The target was a CopG-like ribbon-helix-helix domain-containing protein from Chloroflexota.

Target sequence: MTLQTVTLHLPEDLYQRLQRAAKLTYRSVDEVVVTTINATLVAPPNLPSELADELAAMRLSSDDALWAAAQPSLSPAEAHRLKQINHTAGERPLSHSEAVEQETLLKAYHHSILRRAQALAILAQRGHTVSPENLAPASSL

Starting minibinder sequence: RRRRRRRRLRLAVALLKKYGNYIGLYVFLAFVDFFASGGDDDADFEQFKKNHPEVIELLEEFEEEEE

Backbone model:
Amino acid sequence: MTLQTVTLHLPEDLYQRLQRAAKLTYRSVDEVVVTTINATLVAPPNLPSELADELAAMRLSSDDALWAAAQPSLSPAEAHRLKQINHTAGERPLSHSEAVEQETLLKAYHHSILRRAQALAILAQRGHTVSPENLAPASSL
Amino acid sequence: RRRRRRRRLRLAVALLKKYGNYIGLYVFLAFVDFFASGGDDDADFEQFKKNHPEVIELLEEFEEEEE
């Protein structure tokens, strides 16, 4: 019921590749296009659909946009407050107001770290240097 | 205590190497944040696990595959 129509202008060589793939898989060209789009924009599992779609769409982003997305989005104050609340939760039950604040900050943190992780993963797939040694915290002296 | 921190960090690095995608990076970054915050006792780690249920699922899968 919710099908949408998109009109595409395809270069001839791309159309021929789609036609060959359609013949090899016993599908129509439009089925191959849909399958290819789904495979490219595969959504991460176990996430709300809006976030999963955002992360999948990052595969289309420029390297510059991905490096920007790799930055934390929580302010230092927000990160510090979340740390404080998480520590308290490990020691005693949170009050209602603390639990609401934790939920808000955790949602923002979760969104931020997933976006950063996706950006770095795509950059690594494109050949940029992303390694555990470069991501590990500096040795605590 | 430092023994547990090093073991957990090595696990995070192993997960990043095995899952060279956003999942491994997510787990690694989450561990980095946890250790940078000074989290080194079991109560803090239990709260960390509650905040990151996907980490626990991946750890269980990784340990099963180690066999």

Nothing was measured in the laboratory: all structures and effects on binding were predicted computationally.

## Trial 1: Y22P and L25F

Under Y22P and L25F, predicted affinity held roughly steady, and the starting design remained the parent, the best design so far and the basis for the next trial. In the binder's second helix, Y22 had rested against target P44, L114 and A117, and L25 against target A117, L120 and A121. The variant could not be placed reliably on the target, so the contacts of the proline and phenylalanine were unknown.

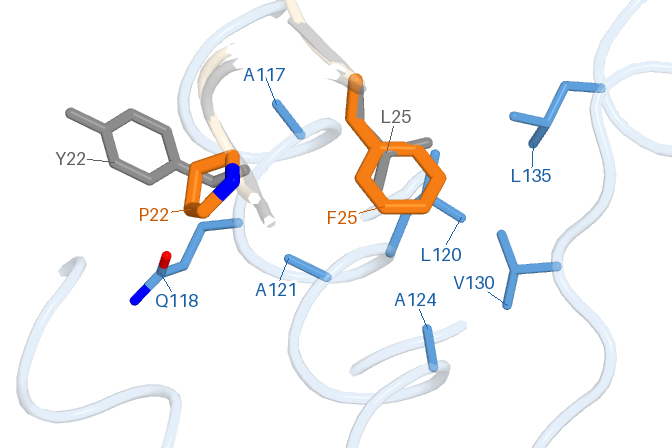
Binder mutations L25F and Y22P, with old side chains in gray, new ones in orange and target residues, including A117, L120 and A121, in blue. These views use one predicted model apiece and draw its polar contacts as dashes; the description keeps to bonds found in a majority of the models.

## Trial 2: Y26I and D44G

The variant carrying Y26I and D44G showed a predicted loss of affinity and was discarded. In the parent, Y26 of the second helix lay against target I113 and L114, while D44 of the third hydrogen-bonded to target H87. Giving up either the broad aromatic ring or the carboxylate could have been costly, but no dependable model of the complex emerged, and the two effects could not be separated.

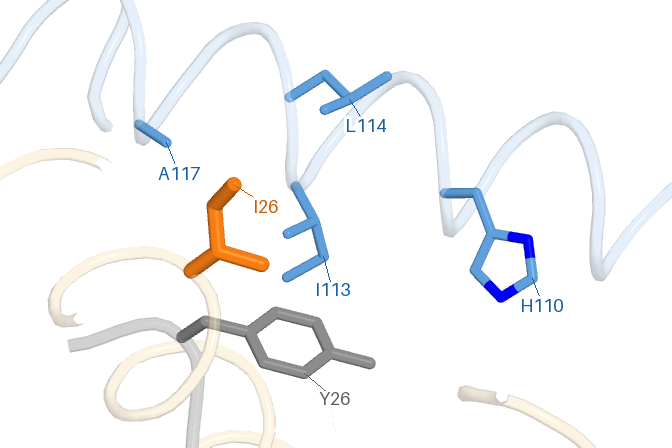
Binder mutation Y26I with target H110, I113, L114 and A117.

## Trial 3: D44E

The predicted affinity conferred by D44E trailed that of the parent, so aspartate was retained. Glutamate preserves the charge but adds a methylene group, which suggested that the hydrogen bond to target H87 depended on the shorter reach of aspartate. This reading remained tentative because the variant's binding mode was uncertain.

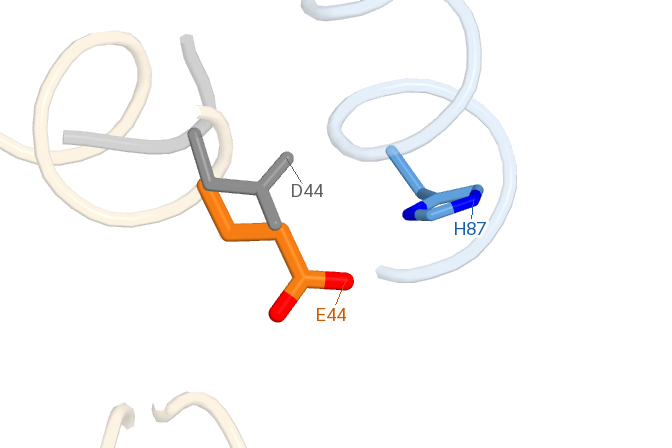
Binder mutation D44E with target H87.

## Trial 4: A30I

With A30I, the design was predicted to rank above the parent as a binder, and it became the new parent. The alanine, in the second helix, had only grazed target Y109 and I113, whereas isoleucine packed against both, probably filling space that a methyl group left open. Elsewhere, binder H52 gained packing and a hydrogen bond with target H110, and binder F28 lost contact with target A136.

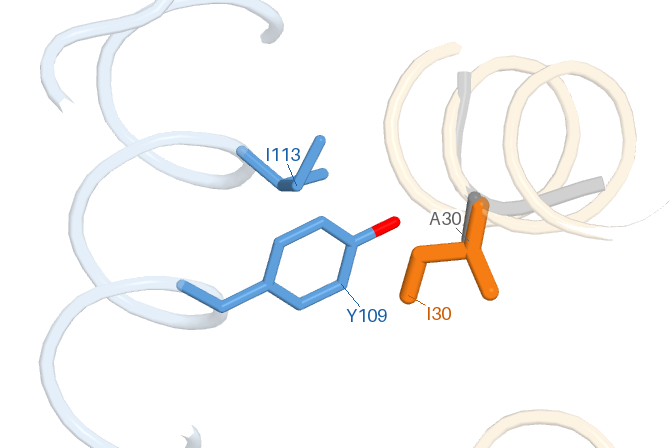
Binder mutation A30I with target Y109 and I113.

## Trial 5: G20V and L25V

Under G20V and L25V, computed affinity rose, and both were carried forward. G20, in the loop before the binder's second helix, had made no lasting contact, but valine there met target V130. The shorter side chain at binder position 25 kept target A117 and L120 while releasing A121. Binder K17 and F28 also picked up target P132 and A136, respectively, and binder I30 left target Y109. The new hydrophobic contact from the loop was a plausible source of the gain, although neither mutation was tested alone.

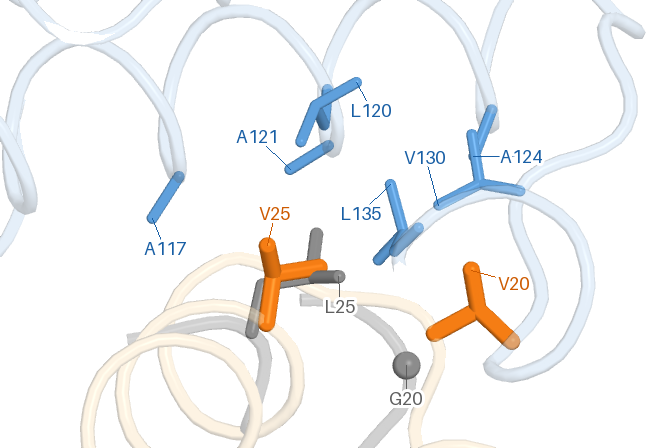
Binder mutations L25V and G20V with target residues including A117, L120, A121 and V130.

## Trial 6: F31V

The F31V variant gave a predicted gain in affinity and replaced the parent. Neither phenylalanine nor valine at this second-helix position engaged the target consistently, and the only other change was that binder V32 lost its packing against target A136. The contacts did not explain the improvement.

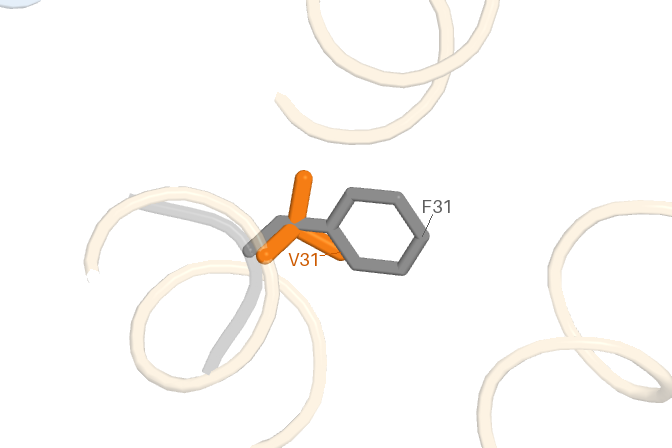
Binder mutation F31V, with no target residue near enough to be drawn.

## Trial 7: K17R

The modelled affinity conferred by K17R exceeded that of the parent, and the mutation was kept. Like the lysine before it, this first-helix arginine lay against target P132 and formed a salt bridge with target E133. Its broad guanidinium group may have paired more favorably with the carboxylate. Binder V32 also recovered its contact with target A136.

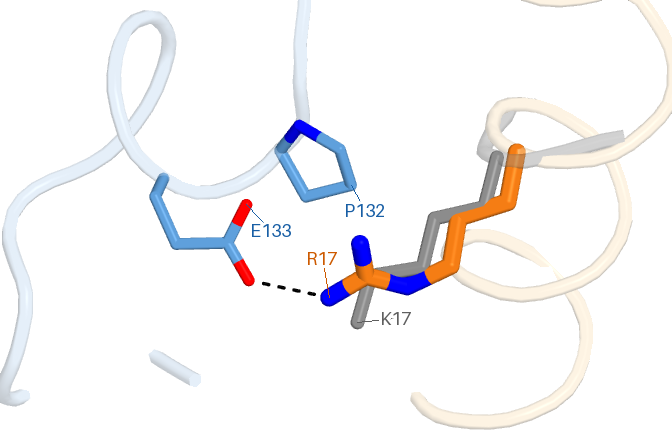
Binder mutation K17R with target P132 and E133.

## Trial 8: A43G

With A43G, the design was expected to bind about as well as the parent, which stayed in place. A43, in the binder's third helix, had sat against target G90, which glycine scarcely reached, while binder L9 gained a contact with target L141. Either the methyl group contributed little or its loss was offset.

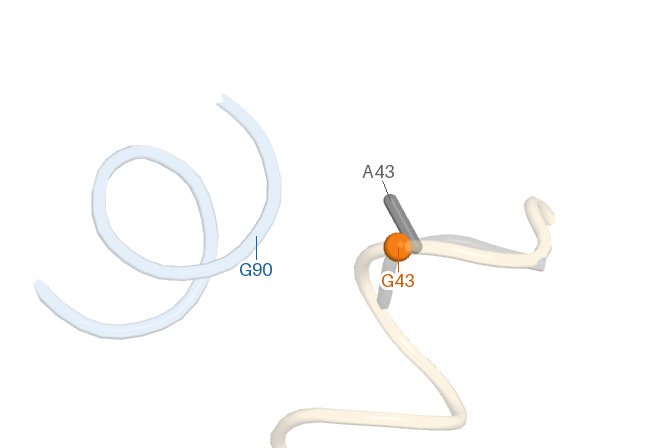
Binder mutation A43G with target G90.

## Trial 9: Y22L, V25L and V27T

Under Y22L, V25L and V27T, predicted affinity was essentially unchanged, and none was adopted. Leucine at binder position 22 kept the tyrosine's contacts with target A117 and Q118 but lost P44 and L114. Leucine at binder position 25 added target A121 to A117 and L120, and position 27 had no persistent contact as valine or threonine. Binder L29 gained target A117 as binder F28 lost target A136. Packing along the second helix thus appeared to be redistributed without net benefit.

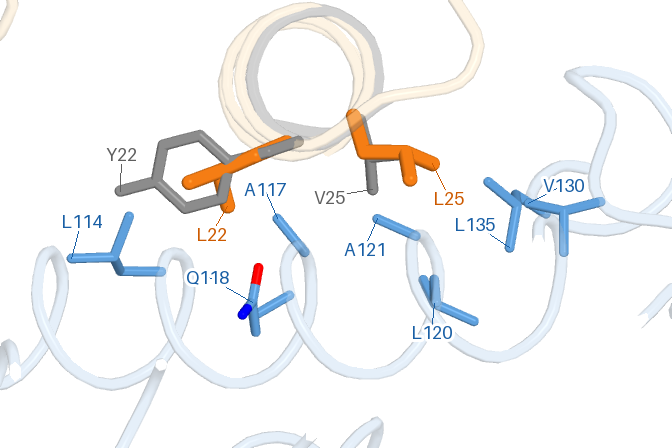
Binder mutations Y22L and V25L with target residues including L114, A117, Q118, L120 and A121.

## Trial 10: R8Y, A43G and H52N

The variant combining R8Y, A43G and H52N gained predicted affinity and became the parent. Position 8, in the binder's first helix, formed no stable contact before or after, and G43 again only brushed target G90. Binder H52, a loop residue, had packed against target Y109 and H110; the smaller asparagine gave up that packing but preserved the hydrogen bond to H110. Binder Y22 and S37 lost target Q118 and K83, respectively. Since A43G alone had been neutral, the gain probably involved R8Y, H52N or the combination, but the contacts offered no clear cause.

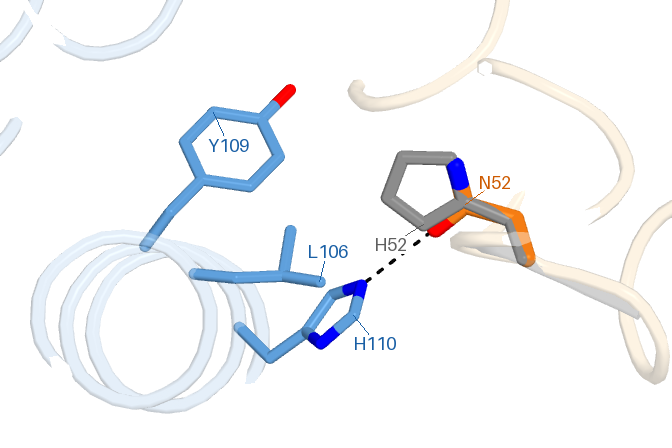
Binder mutation H52N with target L106, Y109 and H110.

## Trial 11: V13T, F28Y and V32S

The computed affinity conferred by V13T, F28Y and V32S roughly equalled that of the parent, which was retained. Threonine, similar in shape to valine, kept binder position 13 against target P132. Binder F28 had contacted target P132, L135, A136 and L141, whereas tyrosine held only P132 and L135 and hydrogen-bonded to the P132 backbone. Binder position 32 exchanged packing on target A136 for a glancing contact with P137. Binder A36 also met target P137, and binder D33 stopped packing against target Y109. The new hydrogen bond may have helped to balance the lost nonpolar contact.

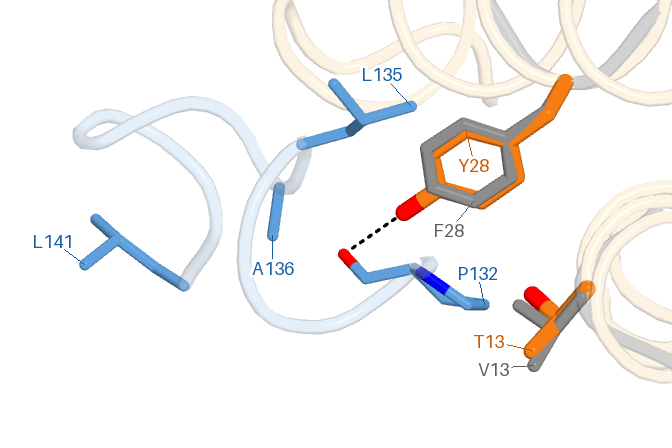
Binder mutations F28Y and V13T with target P132, L135, A136 and L141.

## Trial 12: Y22P

With Y22P alone, the design ranked alongside the parent in predicted binding and was not pursued. In this parent, Y22 packed only against target P44, and proline lay against target A121 instead. Proline is often tolerated at the start of a helix, which may explain why it did no evident harm here.

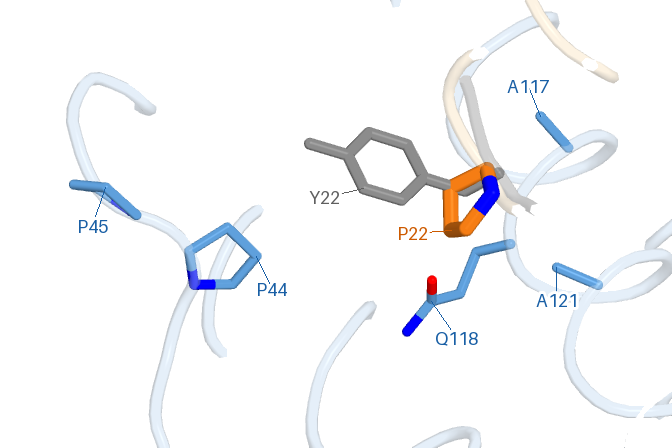
Binder mutation Y22P with target P44, P45, A117, Q118 and A121.

## Trial 13: E67Q

Under E67Q, modelled affinity stayed about level, and the parent was unchanged. The binder's last residue had no sustained contact with the target in either form, so its charge seemed unimportant. Binder S37 regained target K83 without apparent benefit.

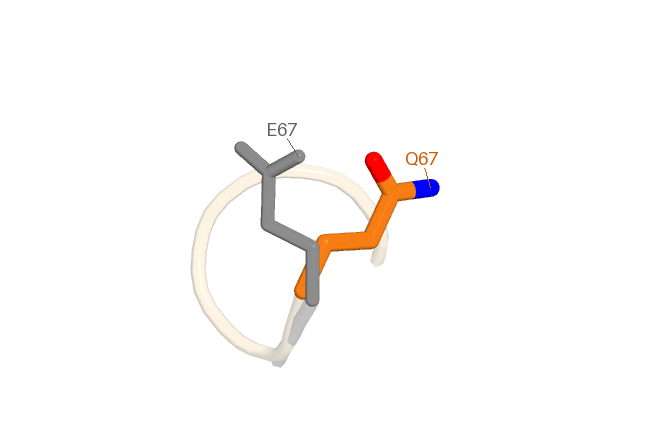
Binder mutation E67Q, with no target residue close enough to appear.

## Trial 14: I30F

The I30F variant lost predicted affinity and was set aside. Isoleucine had contacted target I113, whereas phenylalanine reached Y109 and H110 as well, and binder Y22 regained target Q118. The wider contact was therefore no advantage. Because isoleucine had also outperformed alanine, the site appeared to suit a medium-sized aliphatic side chain, with a rigid ring perhaps too bulky to sit comfortably.

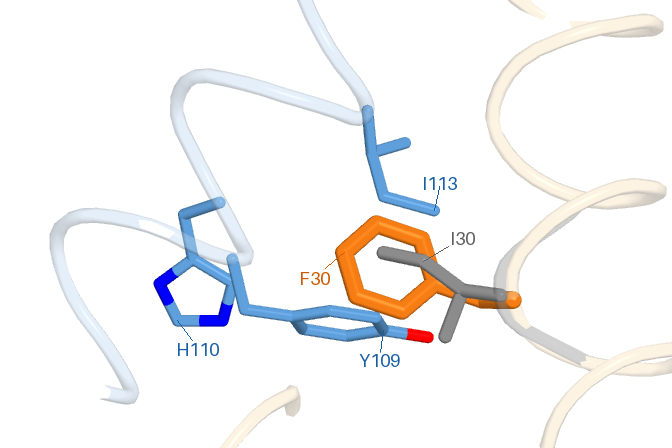
Binder mutation I30F with target Y109, H110 and I113.

## Trial 15: L9N, L16Y and Y22W

The predicted affinity conferred by L9N, L16Y and Y22W fell far short of the parent's, and all were dropped. Binder position 9 only skimmed target S140 before and after. L16, in the binder's first helix, had rested on target S131 and P132; tyrosine added V130 and L135 and a hydrogen bond to the V130 backbone. Tryptophan at binder position 22 traded target P44 for L114 and A117.

Meanwhile, binder R17, V20 and F28 lost their packing against target P132, V130 and L141, respectively. The larger rings may have displaced these residues, although no single mutation could be held responsible.

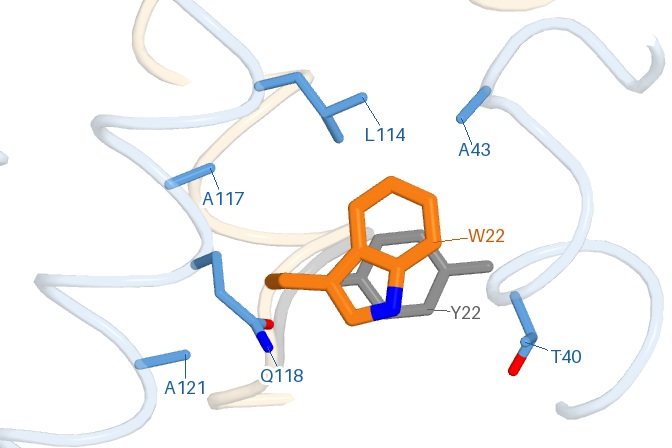
Binder mutation Y22W, with the old binder superimposed on the new pose and target residues including L114, A117, Q118 and A121.

## Trial 16: N21S, F28R and L29F

With N21S, F28R and L29F, the design ranked far below the parent in predicted binding and was rejected. Binder loop position 21 stayed at the fringe of target A121, and phenylalanine at binder position 29 added target L120 to I113 and R116. Arginine at binder position 28 kept target P132 but lost L135, A136 and L141.

Binder V13 and R17 both came away from target P132, and the salt bridge to target E133 broke, although binder Y22 and S37 regained target Q118 and K83. Placing a charge against a hydrophobic patch plausibly unsettled the first helix as well, but F28R was not tested alone.

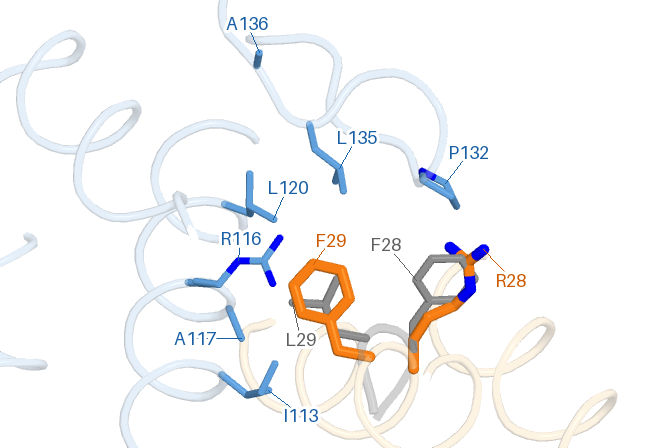
Binder mutations L29F and F28R with target residues including I113, R116, L120, P132, L135 and A136.

## Trial 17: V32I

Under V32I, expected affinity held about steady, and valine was retained. Isoleucine preserved the second helix's contact with target A136 and extended it to S140. An extra methyl group beside a polar serine presumably offered little hydrophobic benefit.

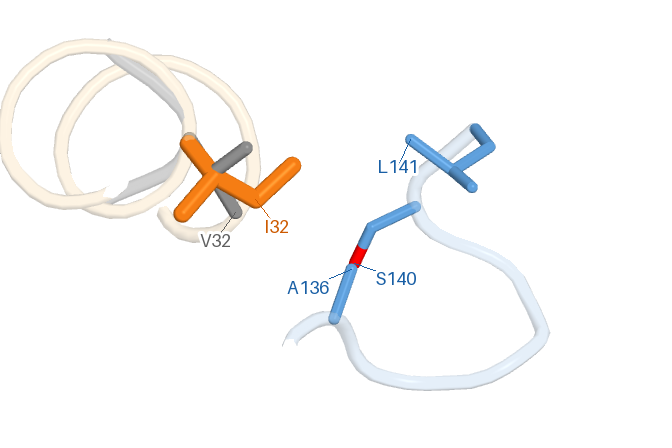
Binder mutation V32I with target A136, S140 and L141.

## Trial 18: Y22H

The Y22H variant was predicted to be near parity with the parent and was not adopted. Histidine lost the tyrosine's packing against target P44 and made only marginal contact with target A117, Q118 and A121. As with proline, this suggested that the tyrosine contributed little.

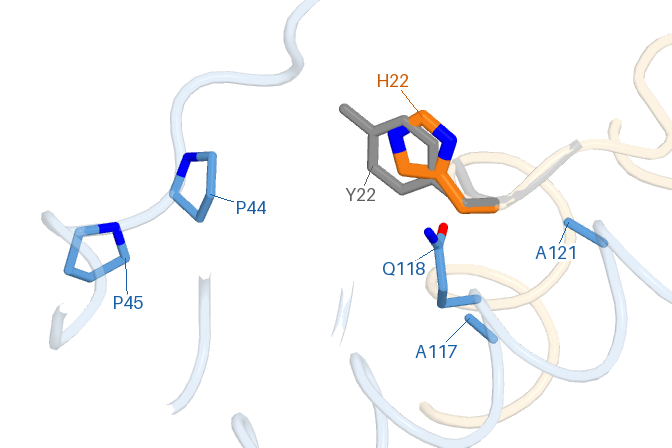
Binder mutation Y22H with target P44, P45, A117, Q118 and A121.

## The final design and the target's preferences

The best design overall came from trial 10 and ranked far above the start in predicted binding. It carried R8Y, K17R, G20V, L25V, A30I, F31V, A43G and H52N, and its interface was modelled with confidence.

Final sequence: RRRRRRRYLRLAVALLRKYVNYIGVYVFLIVVDFFASGGDDDGDFEQFKKNNPEVIELLEEFEEEEE

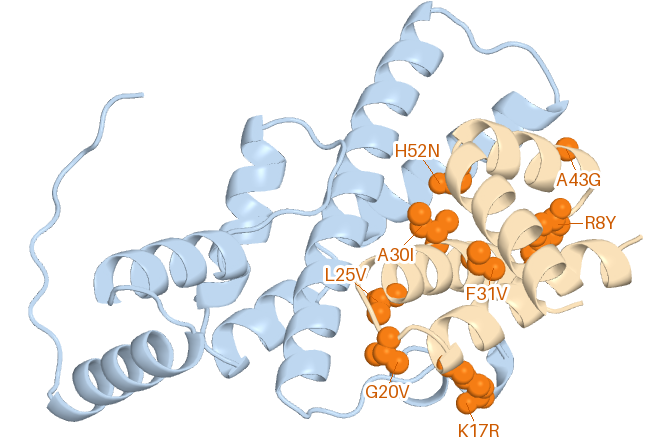
The whole final complex, with the target in pale blue, the binder in pale orange and side chains that differ from the start as orange spheres.

The predictions favored a hydrophobic face on the binder's second helix, with V25, Y26, L29 and I30 covering target I113, L114, R116, A117 and L120. Position 30 did better as isoleucine than as alanine or phenylalanine. A second nonpolar group, binder V13, L16, V20, F28 and V32, covered the target stretch from V130 to L141. Beside it, arginine was preferred to lysine at binder position 17, opposite target E133.

Polar side chains completed the interface, with binder D33, D44, N51 and N52 hydrogen-bonding to target Y109, H87, N86 and H110, respectively, and binder Q47 resting on target N86 and A89. Of these, only position 44 was varied alone, and it favored aspartate over glutamate. Binder position 22 tolerated quite different residues, position 32 accepted valine or isoleucine, and position 31 favored valine over phenylalanine for no evident reason.

Besides a ring at binder position 30 or a longer acid at 44, the predictions argued most strongly against the combinations that enlarged positions 16 and 22 or placed a charge at 28. They favored side chains that fitted their sites while leaving neighboring contacts intact, and extra contacts alone were no guarantee of improvement.